User: The target is an ATP-hydrolyzing DNA topoisomerase from Cytophagales, possibly just one domain of it, and the binder is a nanobody. Where do they meet?

Target: MDFEKLDVELSKIVQLRIKLSEITYADPNYDDIEEELHDLEDDLNEEFGDELEGKLEDIYATLVSDNDVLLPSAYLANKYVPMLPDARGVITYDVQGREGVPIESEQFDGQDVRIVLVPNPTRFVMVINGKSLKDLWRSR

Starting nanobody: EVQLVESGGGLVQAGESLRLSCAASGSLKYMFLMGWYRQPPGKQREGVAAIYNDRNAAYAESVKGRFAISKANAKNTVYLQMNSLRPEDTAVYYCKVLEGVVDYWGQGTQVTVSS

Co-folded model of the target and the binder:
Amino acid sequence: MDFEKLDVELSKIVQLRIKLSEITYADPNYDDIEEELHDLEDDLNEEFGDELEGKLEDIYATLVSDNDVLLPSAYLANKYVPMLPDARGVITYDVQGREGVPIESEQFDGQDVRIVLVPNPTRFVMVINGKSLKDLWRSR
Amino acid sequence: EVQLVESGGGLVQAGESLRLSCAASGSLKYMFLMGWYRQPPGKQREGVAAIYNDRNAAYAESVKGRFAISKANAKNTVYLQMNSLRPEDTAVYYCKVLEGVVDYWGQGTQVTVSS
């Protein structure tokens, strides 16, 4: 699959999510940005959904979780923290707090475990008790 | 299209301060990031500080605690306050704006810090 295209599309989704979190319905561009964001999330699910859901199935099997795999866009965070762009202009993101899709696994009984989708590179990250712990899968 | 006007560079002694400014104009609907890169003599360009959408700022480790980035929303102008300047801060400083998927760069302003 075209992981470079995936990184670009996911990065744009995250940029728009950040933008919407910082403006209100009074912003004249709000509706246009929201509509574009929803279209991009739909495109993510349609174009990359089968492969990303396959990766999530492997992750859930490894974690011994009975939860159902959701569409990739369900794993997007509400709050991404952009880091300083690197020399090539690439922006990476941190995710803080209890973000992502919760999972249940006996390995982590009593803990808040979630999976979040993060760009650059596109990856699924395990978040335990609100702290990003490790990458479960990476596109590169 | 985005146009950038940079100012504030100059020659200062170590320990002194400078404030750089960069005013953006044009089509700014999808502006996501304004920031500063620098190119020291004989070295590759490196990121210094960025502010995205007015709220969150990020800094290179070498300038944390000494430099502060801020934005005046009404003017679409970003500032870089550079305190406790060191000779290794000597560089051409470039303003950058990311609008949509397109990077726009200023012409650069020289900052020289003498011992």
């Amino acid at each position: 699959m075209d992981f470079e295209k995936l990184d670009v599309e996911l990065s744009k989704i995250v940029q728009l999510r950040i933008k919407l979190s910082e403006i209100t319905y009074a912003d004249p561009n709000y509706d246009d940005i929201e509509e574009e964001l929803h279209d991009l999330e739909d495109d993510l699910n349609e174009e990359f959904g089968d492969e990303l859901e396959g990766k999530l199935e492997d992750i859930y099997a490894t974690l011994v979780s009975d939860n159902d795999v959701l569409l990739p866009s369900a794993y997007l965070a509400n709050k991404y923290v952009p880091m300083l762009p690197d020399a090539r202009g690439v922006i990476t993101y941190d995710v803080q707090g209890r973000e992502g899709v919760p999972i249940e696994s006996e390995q982590f009984d009593g803990q808040d475990v979630r999976i979040v989708l993060v760009p650059n590179p596109t990856r699924f990250v395990m978040v335990i008790n609100g702290k990003s712990l490790k990458d479960l899968w990476r596109s590169r | 299209e985005v146009q950038l006007v940079e100012s504030g560079g100059g020659l200062v002694q170590a320990g002194e301060s400078l404030r750089l400014s960069c005013a953006a104009s044009g089509s700014l609907k999808y502006m996501f990031l304004m920031g500063w890169y620098r190119q020291p003599p004989g070295k590759q360009r490196e990121g210094v500080a960025a502010i995205y959408n007015d709220r969150n700022a990020a800094y290179a480790e070498s300038v944390k605690g000494r430099f502060a980035i801020s934005k005046a929303n009404a003017k679409n102008t970003v500032y870089l306050q550079m305190n406790s300047l060191r000779p290794e801060d000597t560089a051409v400083y470039y303003c950058k704006v990311l609008e949509g998927v397109v990077d726009y760069w200023g012409q650069g302003t020289q900052v020289t810090v003498s011992s």

Expert: All structures and binding effects here are computed predictions rather than experimental measurements. With each chain numbered sequentially, not by an antibody scheme, the target's site combines a helical face around Gln15, Ile18, Glu22 and Ile33 with a loop region from Val81 to Tyr93. The nanobody's CDR1 lies mainly against the helices, while CDR2 spans both parts.

User: Is the candidate with Phe32→Leu and Tyr59→Arg predicted to strengthen or weaken binding?

Expert: It is predicted to weaken it greatly, so the starting design remains the baseline. In CDR1, Phe32 rests against the target's Gln15, Ile18 and Ile91, while Tyr59 in CDR2 only grazes target Leu84. The candidate cannot be placed reliably. Losing the well-packed phenyl ring is a plausible cause, but neither substitution is tested alone.

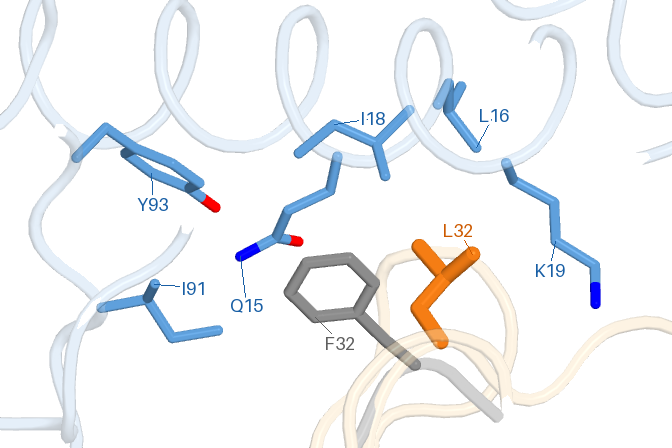
Phe32→Leu near target Gln15, Ile18 and Ile91, with the old side chain gray, the new one orange and target residues blue. These views use one predicted model apiece and draw its polar contacts as dashes; the description keeps to bonds found in a majority of the models.

User: Should Tyr30→Asn with Tyr52→Trp be avoided?

Expert: Yes, predicted binding drops sharply. In the baseline, Tyr30 of CDR1 touches target Ile33, and Tyr52 of CDR2 touches target Pro82. Asparagine may be too short or tryptophan too bulky, but there is no dependable model of the complex to settle it.

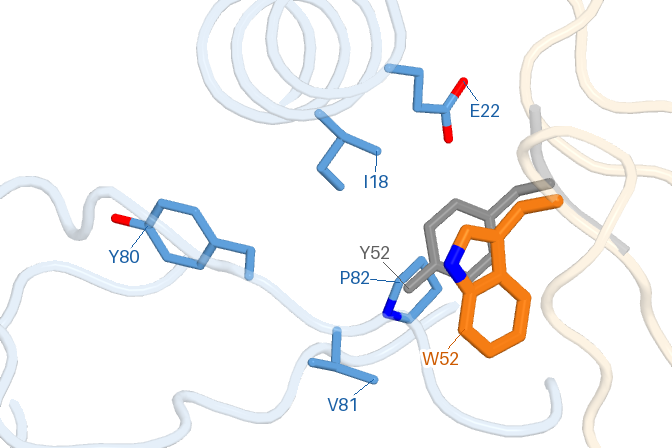
Tyr52→Trp beside target Tyr80, Val81 and Pro82.

User: If Val101→Met were made, would you call the result a stronger or weaker binder?

Expert: Stronger, by prediction, and it becomes the baseline. Val101 in CDR3 has no consistent contact, whereas methionine reaches target Lys12, probably because its longer, flexible side chain can lie along the lysine's hydrocarbon stem. The backbone of binder Met31 also gains a hydrogen bond to target Lys19.

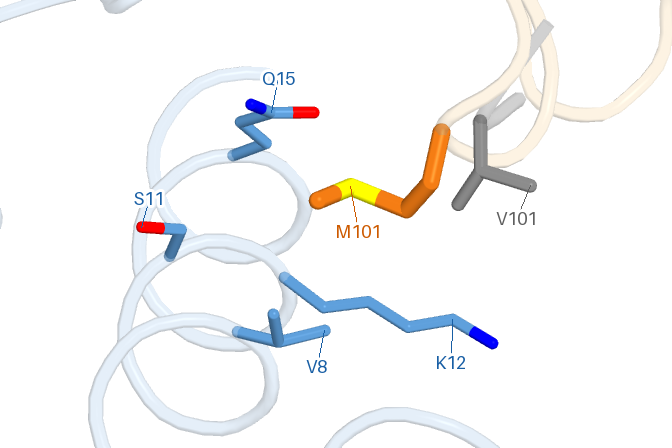
Val101→Met beside target Val8, Ser11, Lys12 and Gln15.

User: Does Asn53→Ile with Asn56→His represent an improvement?

Expert: Yes, a large predicted improvement, and both CDR2 substitutions carry forward. Asn53 lies against target Glu22, while isoleucine covers Lys19 too, presumably using the nonpolar stems of both. His56 keeps asparagine's contact with target Pro82, adds Val81 and hydrogen-bonds to the Pro82 backbone.

CDR1 changes partners as well. Binder Tyr30 trades target Leu16 for Lys19, Ile23 and a hydrogen bond to Asp27, and binder Lys29 gives up target Asn29 and a salt bridge to Asp32. The gain cannot be assigned to either substitution alone.

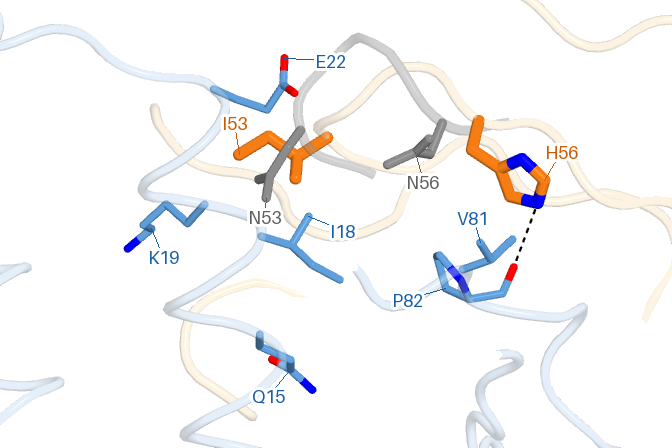
Asn53→Ile and Asn56→His with target Lys19, Glu22, Val81 and Pro82.

User: Are Asp54→Asn and Lys96→Arg together expected to strengthen or weaken binding?

Expert: They are expected to strengthen it, and both join the baseline. Binder position 54 touches target Ile18 and Glu22 either way, but a neutral amide may ease repulsion from the glutamate. In CDR3, Lys96 hardly reaches target Gly89, whereas arginine settles against it and hydrogen-bonds to its backbone. Binder Ala50 also gains contact with target Pro85, and the binder's Gly100 backbone bonds to target Gln15. Either substitution, or both, could be responsible.

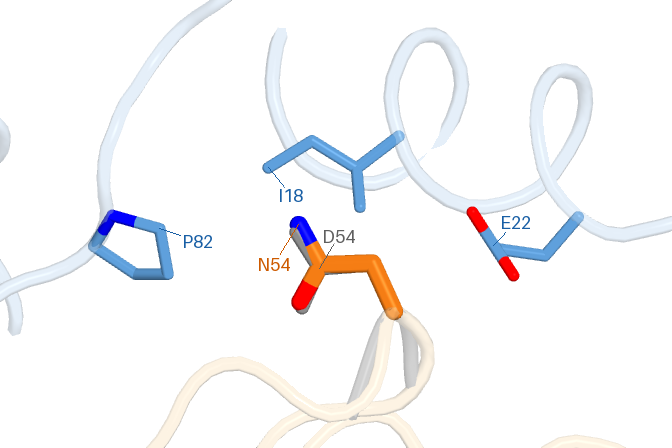
Asp54→Asn near target Ile18, Glu22 and Pro82.

User: Should I steer clear of Ile53→Gln with Arg96→Thr?

Expert: Yes, computed binding falls steeply. Glutamine loses isoleucine's contact with target Lys19 and only brushes Glu22. Threonine, much shorter than arginine, loses hold of target Gly89. Binder Tyr30 also sheds its hydrogen bonds to target Asp27 and Asn29. New bonds from binder Tyr37 to the target's Gly89 backbone and from binder Asn54 to target Glu22 apparently do not compensate.

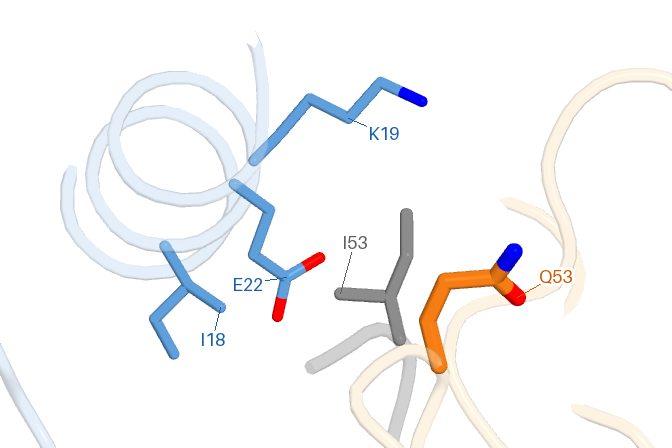
Ile53→Gln beside target Ile18, Lys19 and Glu22.

User: Would Tyr30→His with His56→Phe make a stronger or weaker binder?

Expert: A weaker one, as modelled. Tyr30 nestles among the target's Lys19, Ile23, Asp27 and Ile33 and hydrogen-bonds to Asp27 and Asn29; the smaller histidine keeps only Lys19 and Ile33. Phe56 still covers target Val81 and Pro82 but has no ring nitrogen to bond to the backbone. Both positions stay aromatic, which suggests that a ring alone is not enough in at least one of them.

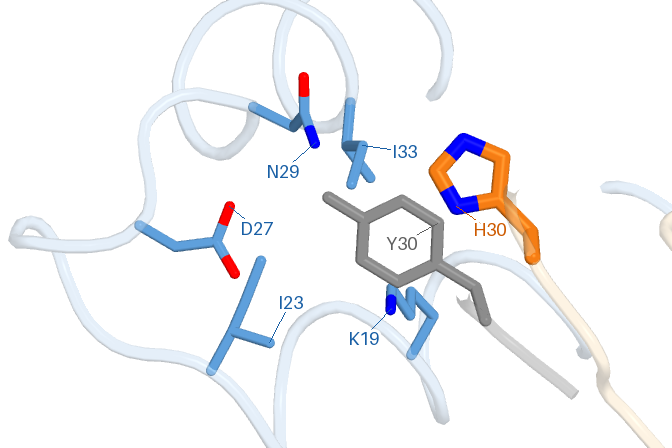
Tyr30→His among target Lys19, Ile23, Asp27, Asn29 and Ile33.

User: Is Phe32→Arg with Asn54→Leu an improvement?

Expert: No, a large predicted regression, with no trustworthy binding arrangement. The baseline's Phe32 sits among target Gln15, Ile18, Ile91 and Tyr93, a largely nonpolar patch where burying arginine's charge would probably be costly. Leucine also replaces a polar amide beside target Ile18 and Glu22, and its share of the loss is unknown.

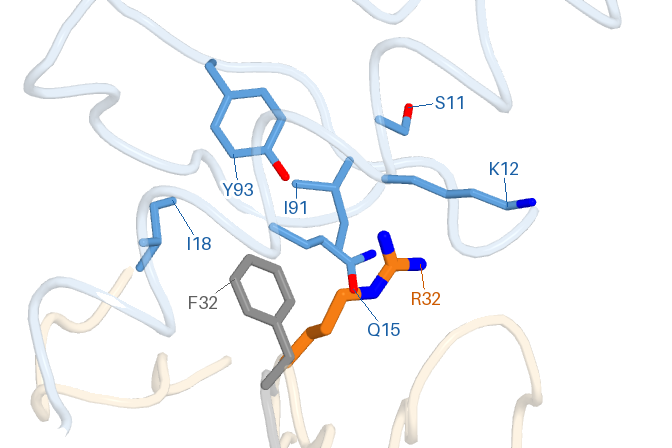
Phe32→Arg, overlaid on the baseline's pose, near target Gln15, Ile18, Ile91 and Tyr93.

User: Is Tyr30→Val with Ile53→Trp predicted to strengthen or weaken binding?

Expert: It is predicted to weaken it substantially. Valine reduces tyrosine's network of packing and hydrogen bonds to a glancing contact with target Lys19. Trp53 keeps isoleucine's contact with that lysine and adds target Glu22, but binder Tyr52 stops packing against target Met83. The stripped-down position 30 looks the likelier cause, though tryptophan's bulk may contribute.

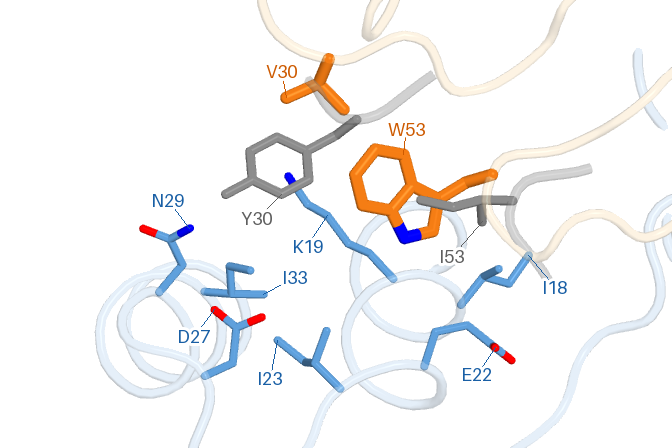
Tyr30→Val and Ile53→Trp with target Lys19, Glu22, Ile23 and Asp27.

User: Should the candidate with Asn54→Tyr and Tyr59→Phe be avoided?

Expert: Yes, expected binding is far lower. The direct contacts do not explain it: binder position 54 still meets target Ile18 and Glu22, and position 59 still skims target Leu84. Elsewhere, binder Tyr30 loses its hydrogen bond to target Asp27, and binder Tyr52 its packing against target Met83, so the larger ring at 54 may shift how the nanobody sits.

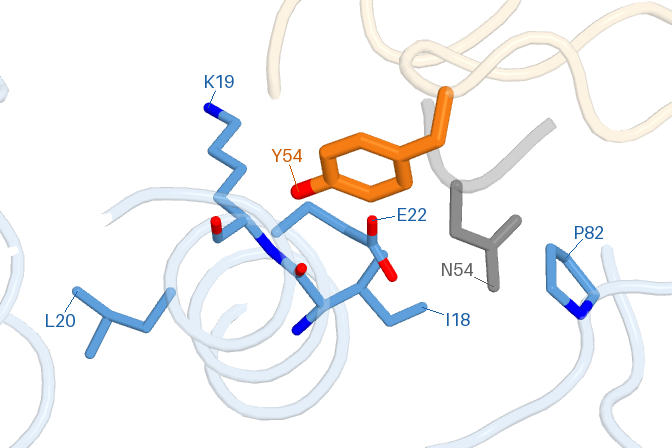
Asn54→Tyr near target Ile18, Glu22 and Pro82.

User: With Tyr52→Ile, would you call the binder stronger or weaker?

Expert: Much weaker in the predictions. Tyr52 lies against the target's Pro82, Met83 and Ile91 and hydrogen-bonds to the Met83 backbone. Isoleucine, lacking both ring and hydroxyl, keeps only Pro82. The effect appears to spread to CDR1, where Tyr30 loses target Lys19 and both hydrogen bonds, although binder Lys29 regains its salt bridge to target Asp32.

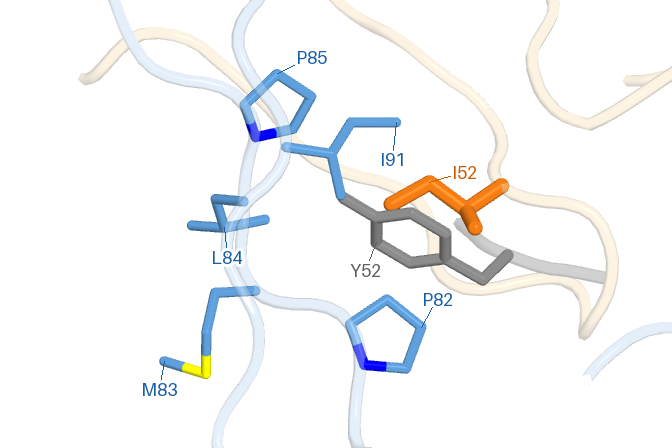
Tyr52→Ile beside target Pro82, Met83 and Ile91.

User: Does Tyr52→Val improve on the baseline?

Expert: No, it is a major computed setback. Valine likewise retains only target Pro82, and binder Tyr30 suffers the same losses, despite a new salt bridge from binder Arg55 to target Glu22. These two single substitutions suggest that nonpolar character cannot stand in for tyrosine's shape and hydrogen bond.

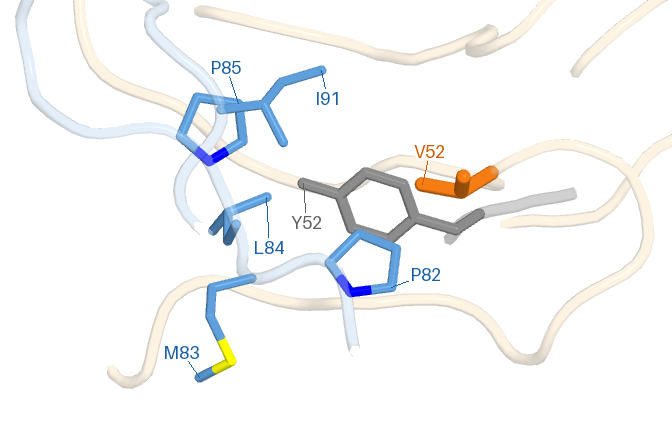
Tyr52→Val beside target Pro82, Met83 and Ile91.

User: Would Phe32→Thr with Tyr52→Met be expected to strengthen or weaken binding?

Expert: The prediction is far weaker binding, and no reliable pose emerges. Threonine is probably too small and polar to fill phenylalanine's place by target Ile18 and Tyr93, and methionine cannot reproduce tyrosine's bond to target Met83. Both lost rings touch target Ile91, so their effects may compound.

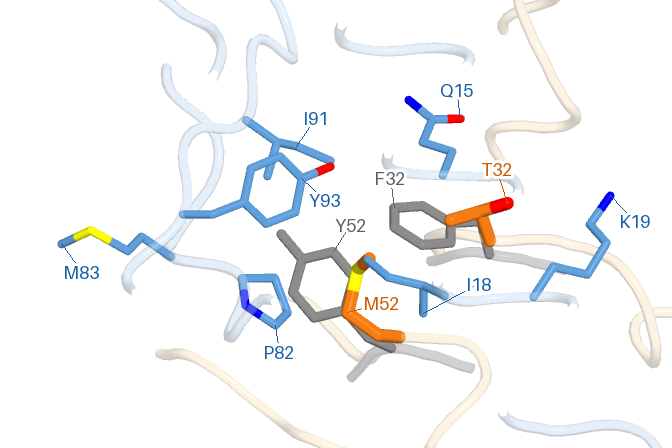
Phe32→Thr and Tyr52→Met with target Ile18, Pro82, Met83, Ile91 and Tyr93.

User: Is Ala50→Tyr with His56→Ile a pair to avoid?

Expert: Yes, modelled binding drops a long way. Ile56 preserves contact with target Val81 and Pro82 but, like phenylalanine, forfeits histidine's hydrogen bond. Tyr50 in CDR2 touches target Pro85 as alanine does, while binder Leu33 loses that proline, perhaps crowded out by the ring. The two effects cannot be separated here.

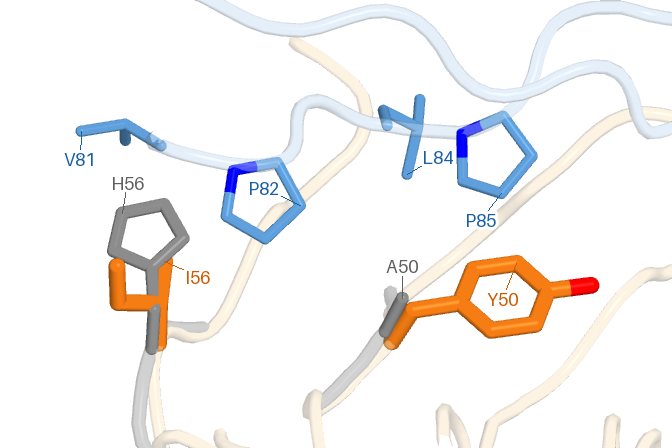
Ala50→Tyr and His56→Ile along target Val81, Pro82, Leu84 and Pro85.

User: If Gly100→Ser were made, would the binder be stronger or weaker?

Expert: Neither; predicted binding is comparable, and the baseline keeps glycine. This CDR3 glycine hydrogen-bonds through its backbone to target Gln15, whereas serine makes no lasting contact. Binder Tyr52 also loses its packing against target Met83. Both interactions therefore seem dispensable, so lost Met83 packing alone probably does not explain the earlier declines.

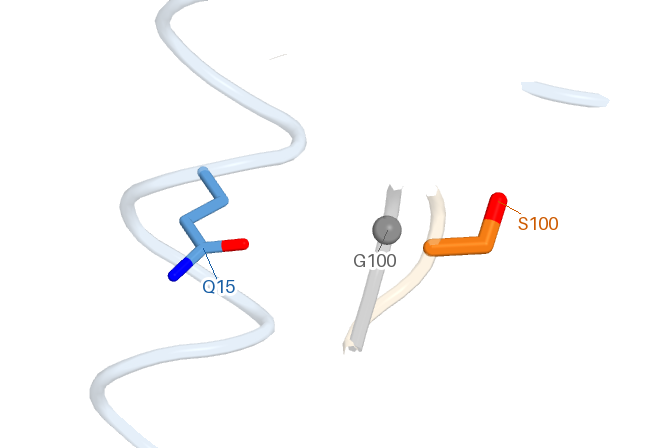
Gly100→Ser beside target Gln15.

User: Does Tyr30→Glu with Ile53→Asn represent an improvement?

Expert: No, a predicted regression. Glutamate exchanges tyrosine's broad contacts for a salt bridge to target Lys19. Asn53 leaves that lysine and hydrogen-bonds to target Glu22, which binder Arg55 now engages too. Meanwhile binder Asn54 loses target Ile18 and Glu22, and binder His56 loses target Val81. The new polar links, which must compete with water, seem not to repay the lost packing.

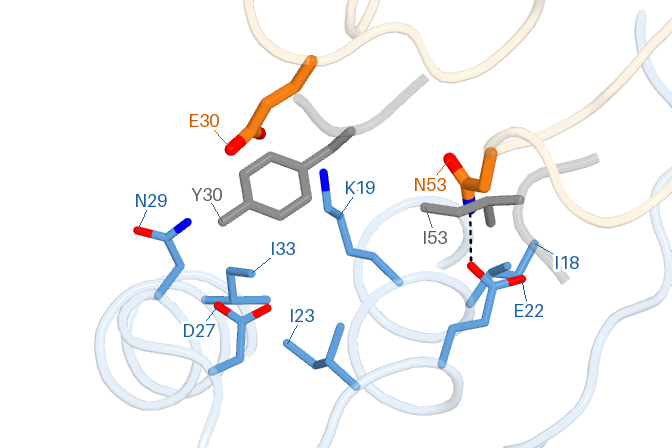
Tyr30→Glu and Ile53→Asn with target Lys19, Glu22, Asp27 and Asn29.

User: Which design comes out best overall?

Expert: The one carrying Asn53→Ile, Asp54→Asn, Asn56→His, Lys96→Arg and Val101→Met. It is predicted to bind far better than the start, and its interface is modelled with confidence.

Final nanobody: EVQLVESGGGLVQAGESLRLSCAASGSLKYMFLMGWYRQPPGKQREGVAAIYINRHAAYAESVKGRFAISKANAKNTVYLQMNSLRPEDTAVYYCRVLEGMVDYWGQGTQVTVSS

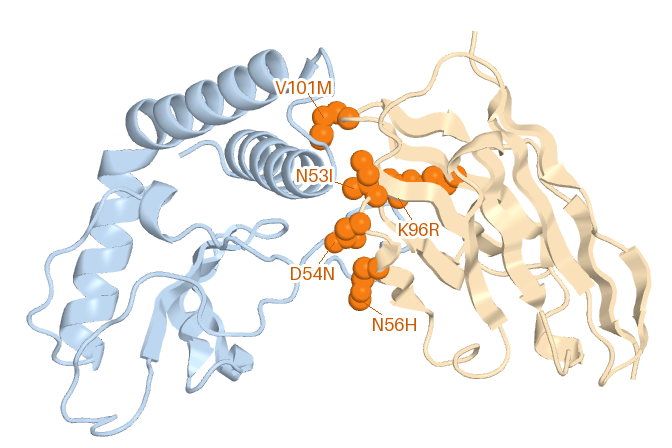
The whole final complex, with the target pale blue, the binder pale orange and side chains that differ from the start as orange spheres.

User: What does this target want from a binder?

Expert: The predictions favor three aromatic anchors on the binder. Tyr30 packs between target Lys19, Ile23 and Ile33 while bonding to Asp27 and Asn29. Phe32 bridges the target's helix and loop at Ile18 and Ile91. Tyr52 holds target Pro82 and Met83, and is the only anchor supported by single substitutions.

Around them, the predictions favor nonpolar side chains against the target's lysines, with Met101 at Lys12 and Ile53 at Lys19. They also favor hydrogen-bond donors that reach the target loop's backbone, with His56 at Pro82 and Arg96 at Gly89, alongside the binder's unchanged framework residues Tyr37 and Arg45. A compact, neutral Asn54 and a small Ala50 complete the preferred binder surface.

They disfavor replacing the anchors, adding large rings at binder positions 50, 53 or 54, and giving up the hydrogen bonds at 56 and 96, though most of that evidence comes from paired substitutions. A new salt bridge is not predicted to make up for a lost anchor.